User: A phenylalanine on a loop marks this site on TsaE, a tRNA threonylcarbamoyladenosine biosynthesis protein. How does the 63-residue minibinder meet it?

Target: MVRETYSEQETFELGKEIGEHAKGGEVFTLEGDLGVGKTVFTKGFAYGLGVRDDVVSPTFTIVQEYEDGRLPFYHFDVYRIGAVEEMDEIGYEDYIQGEGVCLIEWANLIEEILPGERTQIVIEKDLEKGFDYRKITISQVEGS

Starting binder: SRAERRRNRARRRAAYYSRRPYDGLDEEEREQFKAELRAYWERYKNSDDPEVRRLAREALASL

Model: The binder's second helix and the preceding loop surround that residue, target Phe60, while its arginine-rich first helix faces an acidic patch. All structures and outcomes here are computed predictions, not measurements. Each step makes replacements in the template, the best binder so far.

User: Is Leu25 to Gly with Tyr44 to Arg a gain or a loss?

Model: A large predicted loss. Loop residue Leu25 rests against target Phe60, and Tyr44 in the second helix hydrogen-bonds to target Glu65 and Glu67. The variant cannot be placed reliably, so its contacts are unknown.

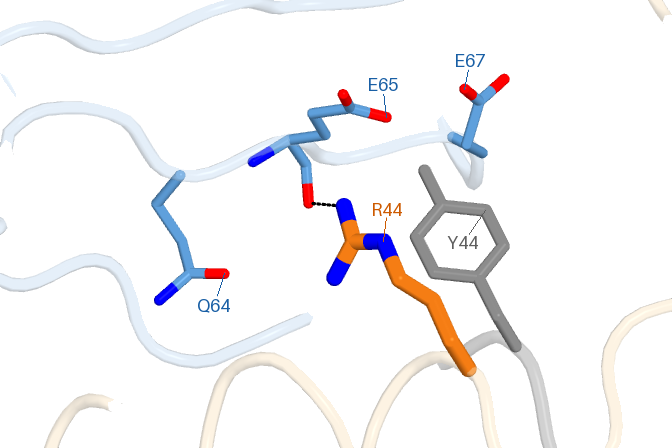
Tyr44 to Arg, old side chain gray and new orange, with target Gln64, Glu65 and Glu67 in blue. Throughout, dashed lines are the polar contacts of just the one model drawn; the text counts only contacts that most of the models share.

User: True or false: Tyr16 to Phe with Tyr44 to Lys boosts affinity.

Model: True, predicted affinity rises, and this becomes the template. In the first helix, Phe16 gives up a hydrogen bond to target Glu86 but adds Ile62 to its packing against Glu89 and Ile90. Lys44 trades tyrosine's hydrogen bonds for a salt bridge to target Glu65. Either replacement could be responsible.

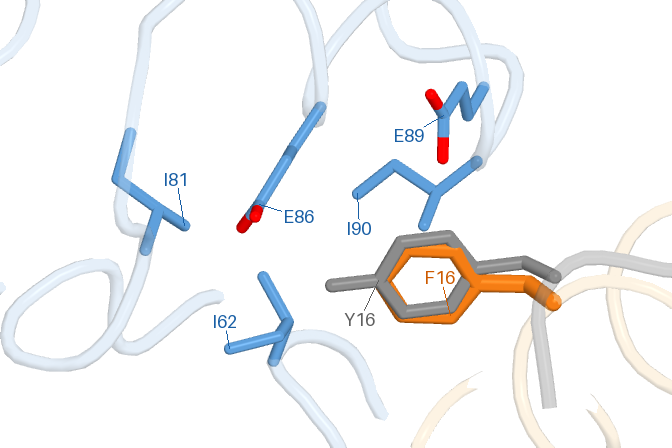
Tyr16 to Phe, with target Ile62, Glu86, Glu89 and Ile90.

User: Does Arg19 to His with Lys44 to Arg improve on the template?

Model: No, it is predicted to be far worse. First-helix position 19 loses its salt bridge to target Glu89, plausibly because histidine is shorter and mostly uncharged. Arg44 still pairs with target Glu65.

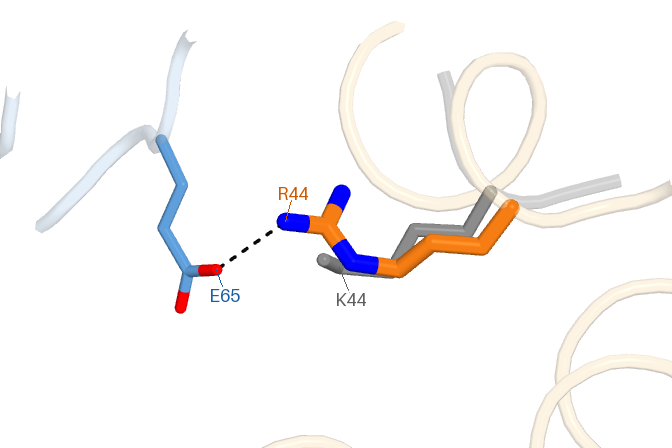
Lys44 to Arg, with target Glu65.

User: Do Arg13 to Met, Tyr22 to Gln and Leu37 to Gln leave binding unchanged?

Model: No, modelled binding goes up, and all three enter the template. First-helix Arg13 has polar contacts with target Glu65, Ile90 and Tyr95; methionine instead packs against Val63 and Ile90, which may suit those nonpolar side chains. Loop position 22 stays off the target, and second-helix Gln37 only grazes target Thr61, where leucine packs. Their individual effects are unresolved.

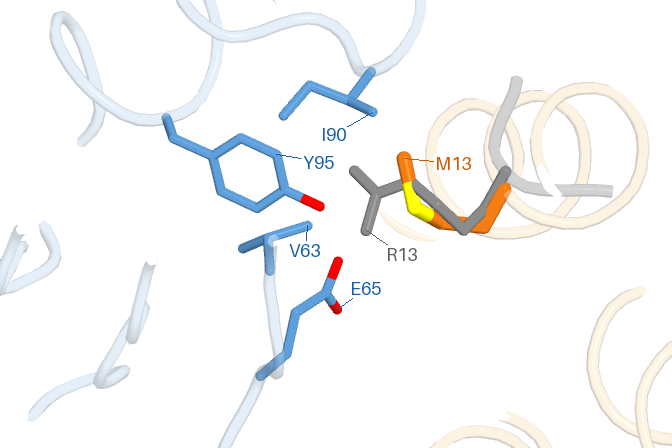
Arg13 to Met, with target Val63, Glu65, Ile90 and Tyr95.

User: Do Arg6 to Lys, Asp23 to Glu and Arg53 to Lys weaken the binder?

Model: No, predicted binding is about the same, so the template stays. Lys6 preserves the first helix's salt bridge to target Glu67, and the other two positions make no lasting target contact.

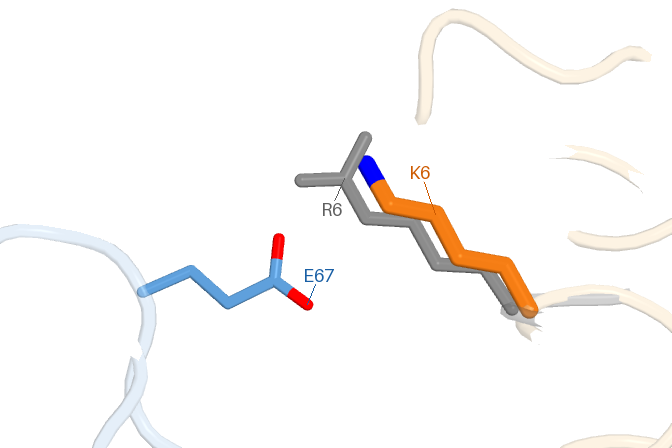
Arg6 to Lys, with target Glu67.

User: Should I expect Arg9 to Ser, Arg20 to Gly and Glu29 to Leu to leave binding intact or change it?

Model: Expect a large change for the worse. First-helix Arg9 lies against target Tyr74 and Tyr95 and pairs with Asp94; serine offers only hydrogen bonds to Glu65 and Tyr95. In the loop, Gly20 loses arginine's contacts with target Ile62, Arg80 and Glu86. Second-helix position 29 still touches target Phe60, so the missing arginines seem the likelier cause.

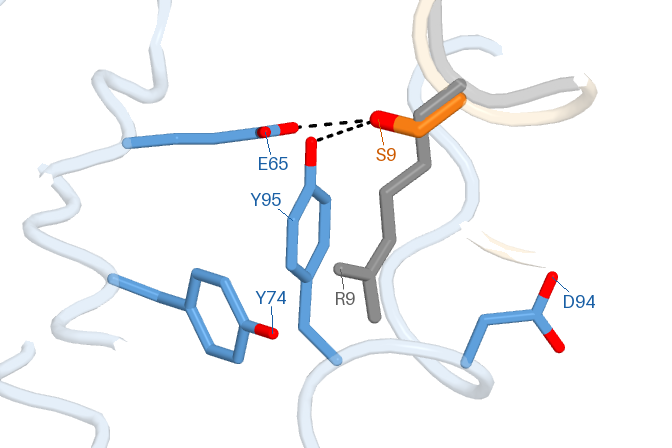
Arg9 to Ser, with target Glu65, Tyr74, Asp94 and Tyr95.

User: Gain or loss for Arg5 to Glu with Glu29 to Arg?

Model: A predicted loss. First-helix position 5 loses its salt bridge to target Asp94. Arg29 keeps the packing against target Phe60 but sits near target Arg80, another positive charge. Both charge reversals may hurt.

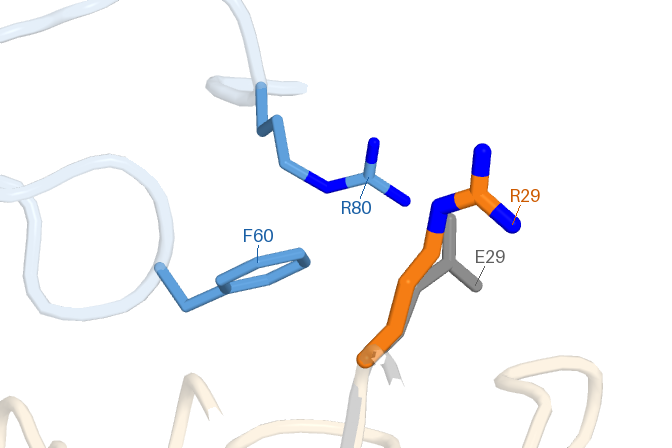
Glu29 to Arg, with target Phe60 and Arg80.

User: True or false: Leu25 to Phe, Glu36 to Gln and Ser62 to Ala raise affinity.

Model: False; computed affinity stays about level. Like glutamate, second-helix Gln36 hydrogen-bonds to the target backbone from Thr59 to Thr61, suggesting the charge is dispensable. Phe25 reaches target Arg80 as well as Phe60, and binder position 62 lies off the interface.

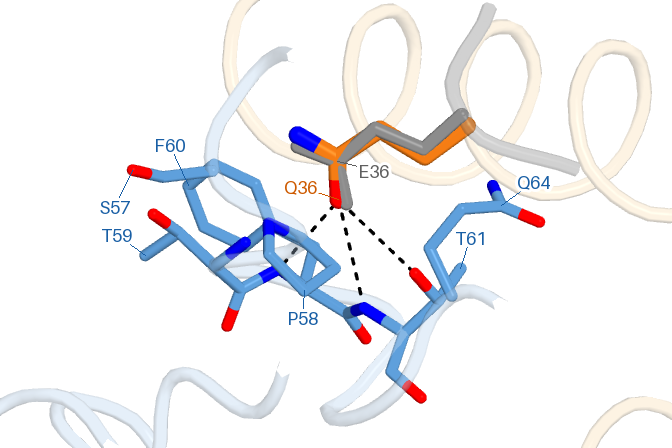
Glu36 to Gln, with target Pro58, Thr59, Phe60 and Thr61.

User: Are Arg9 to Ile, Arg20 to Lys and Arg43 to Ile an improvement?

Model: No, a large predicted setback. Ile9 retains some packing but loses the polar bonds to target Tyr74 and Asp94. Lys20 keeps only the salt bridge to target Glu86. Second-helix Arg43 bonds to target Asp53, Asp54 and Gln64, a surface that isoleucine merely brushes.

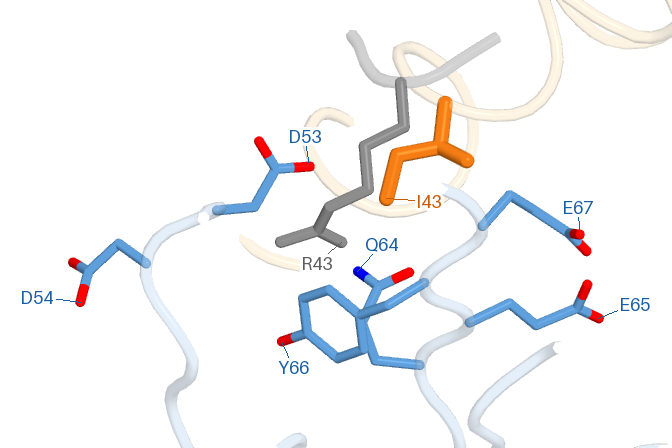
Arg43 to Ile, with target Asp53, Asp54, Gln64 and Tyr66.

User: Does Tyr17 to Phe with Asn46 to Asp leave binding unchanged?

Model: Yes, essentially unchanged in the prediction. Either ring at first-helix position 17 packs against target Thr61, so the hydroxyl appears unnecessary. Loop position 46 has no stable target contact.

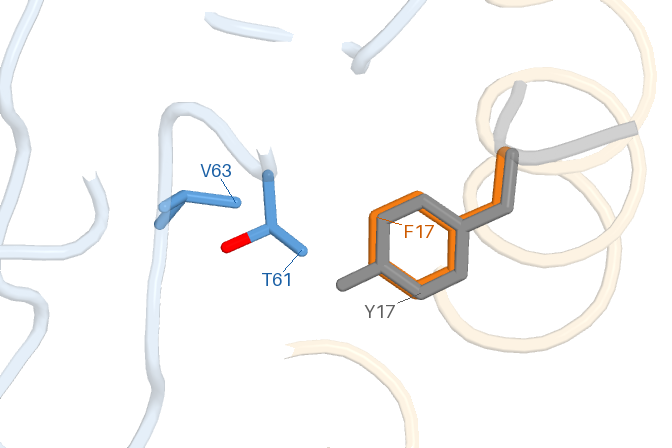
Tyr17 to Phe, with target Thr61 and Val63.

User: Do Glu29 to Trp, Phe33 to Leu and Lys44 to Arg make a weaker binder?

Model: Yes, much weaker as modelled. Second-helix Phe33 touches target Phe60 and Thr61, whereas leucine reaches only Phe60. Trp29 still meets target Phe60, and Arg44 adds a backbone hydrogen bond to its pairing with target Glu65. These modest changes do not fully explain the drop.

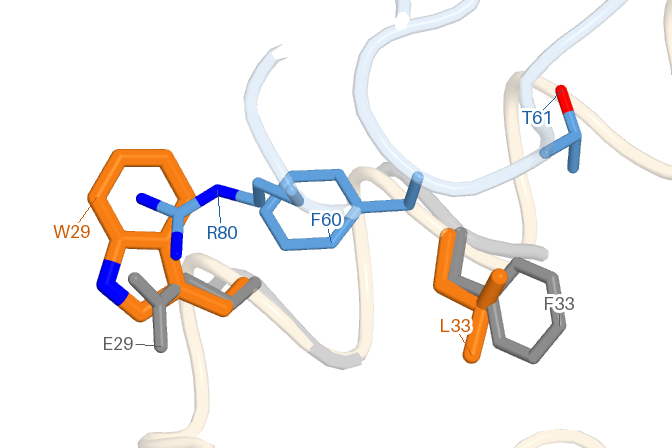
Phe33 to Leu and Glu29 to Trp, with target Phe60, Thr61 and Arg80.

User: Should Arg6 to Lys, Arg19 to Val and Lys44 to Arg leave binding intact or change it?

Model: Change it, with a steep predicted decline. Val19 loses the salt bridge to target Glu89, and this time Lys6 loses target Glu67. Arg44 holds target Glu65, but neighboring Arg43 loses its hydrogen bond to target Asp54, as in the earlier Lys44 to Arg variants.

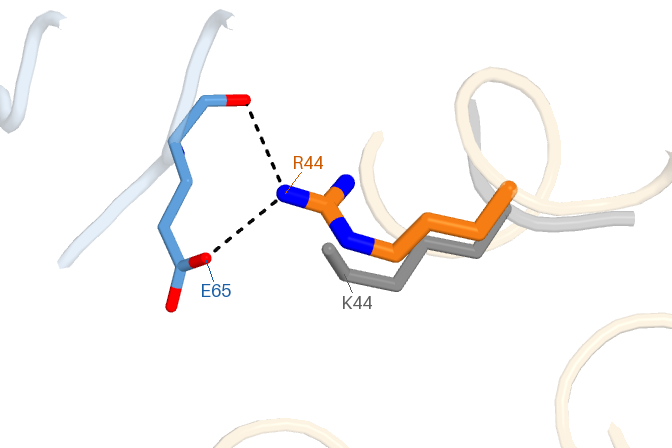
Lys44 to Arg, with target Glu65.

User: Is Leu25 to Phe with just Glu36 to Gln a gain or a loss?

Model: Seemingly neither; the prediction is a wash. Gln36 again preserves the hydrogen bonds to the target loop, and Phe25 adds target Arg80 without evident benefit. Omitting Ser62 to Ala makes little difference.

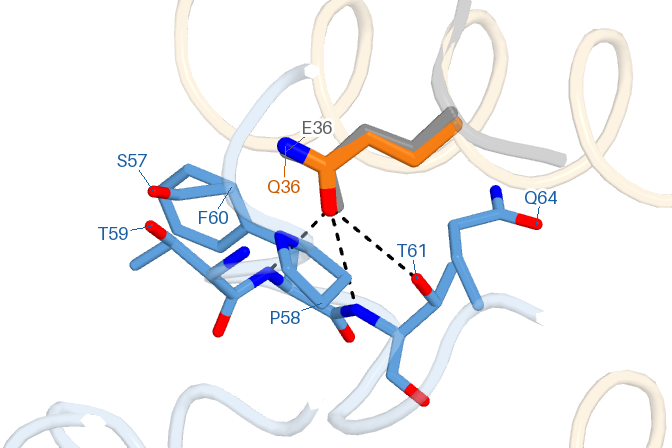
Glu36 to Gln, with target Thr59, Phe60, Thr61 and Gln64.

User: True or false: Phe16 to Leu, Phe33 to Trp and Tyr40 to Ile boost affinity.

Model: False; predicted affinity falls sharply, and the binder shifts position. Leu16 leaves target Ile62, Glu89 and Ile90, while Trp33 keeps target Phe60 but loses Thr61. Second-helix Ile40 trades a hydrogen bond to target Glu65 for packing against Thr61 and Gln64. The original rings may together set how the helices sit.

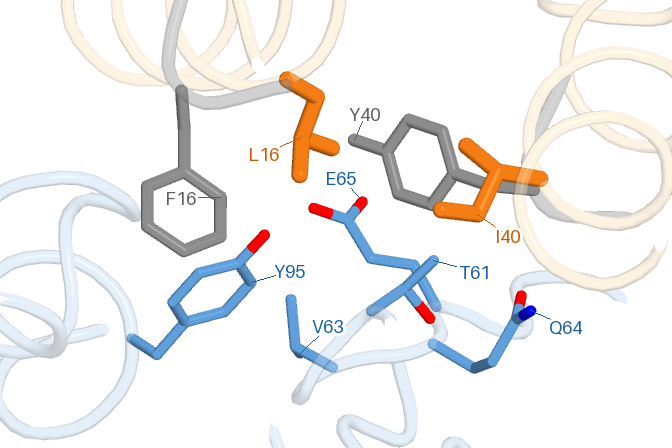
Phe16 to Leu and Tyr40 to Ile, with the old binder laid onto the new pose beside target Thr61, Val63, Gln64, Glu65 and Tyr95.

User: Does Arg19 to Ala with Gln37 to Glu improve on the template?

Model: No, it is predicted to be much worse, and no dependable pose emerges. Alanine cannot replace arginine's salt bridge to target Glu89, and Glu37 adds negative charge where glutamine skims target Thr61. Either might disfavor this acidic site.

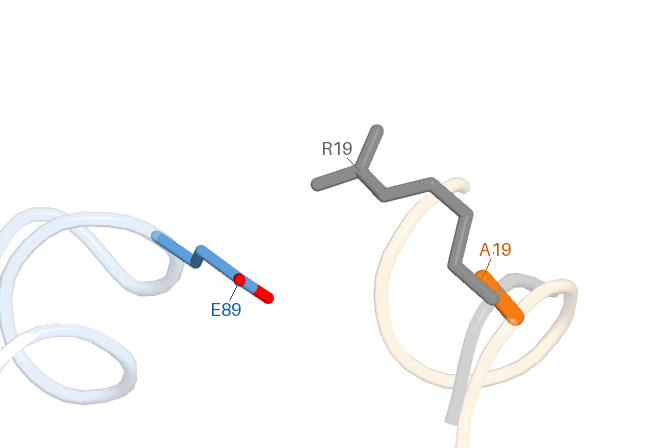
Arg19 to Ala, with the variant laid onto the template's pose beside target Glu89.

User: Does Met13 to Gln with Leu55 to Ile leave binding unchanged?

Model: Yes, computed binding is about equal. Gln13 exchanges methionine's packing for hydrogen bonds to target Tyr95 and the Ile90 backbone, which may compensate. Third-helix position 55 stays clear of the target.

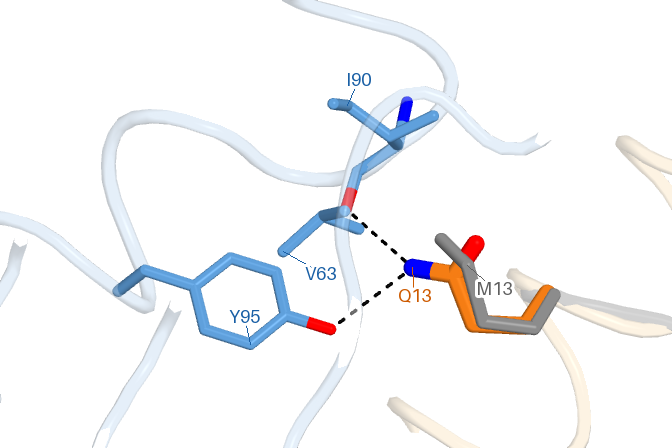
Met13 to Gln, with target Val63, Ile90 and Tyr95.

User: Does Arg20 to Tyr with Phe33 to Tyr weaken binding?

Model: Yes, it is predicted to be weaker. Tyr20 loses the salt bridge to target Glu86 and the contacts with Ile62 and Arg80. Tyr33 still packs against target Phe60 and Thr61, making position 20 the likelier cause.

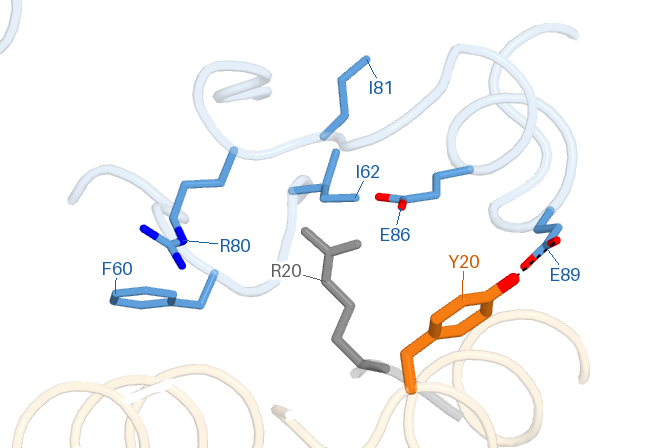
Arg20 to Tyr, with target Ile62, Arg80 and Glu86.

User: Which design is best overall?

Model: The template from the fourth step, predicted to bind far better than the start, with a confidently modelled interface. It carries Arg13 to Met, Tyr16 to Phe, Tyr22 to Gln, Leu37 to Gln and Tyr44 to Lys.

Final binder: SRAERRRNRARRMAAFYSRRPQDGLDEEEREQFKAEQRAYWERKKNSDDPEVRRLAREALASL

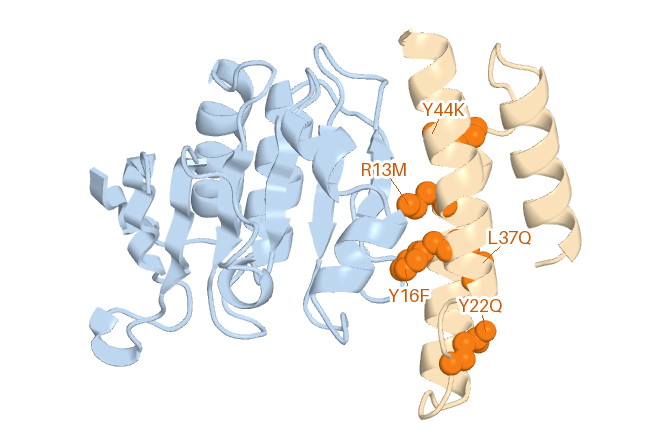
The final complex, target pale blue and binder pale orange, with side chains that differ from the start as orange spheres.

User: What does this target want from a binder?

Model: The predictions favor long, positive side chains around a packed center. Binder Arg5 and Arg9 pair with target Asp94, Arg19 with Glu89, Arg20 with Glu86, Arg43 with Asp53, and Lys44 with Glu65.

In the center, they favor binder Phe16 against target Ile62 and Ile90, Phe33 against target Phe60 and Thr61, and Tyr40 bonded to target Glu65. Binder position 13 accepts methionine or glutamine, 17 tyrosine or phenylalanine, and 25 leucine or phenylalanine. At 36, glutamate or glutamine can hold the target loop's backbone.

They disfavor replacing binder Arg9, Arg19 or Arg20, reversing the charges at 5 and 29, and reshaping the rings at 16, 33 and 40. Every variant with Arg44 also fares much worse. Because the replacements come in groups, these preferences are inferences, best supported where several steps agree.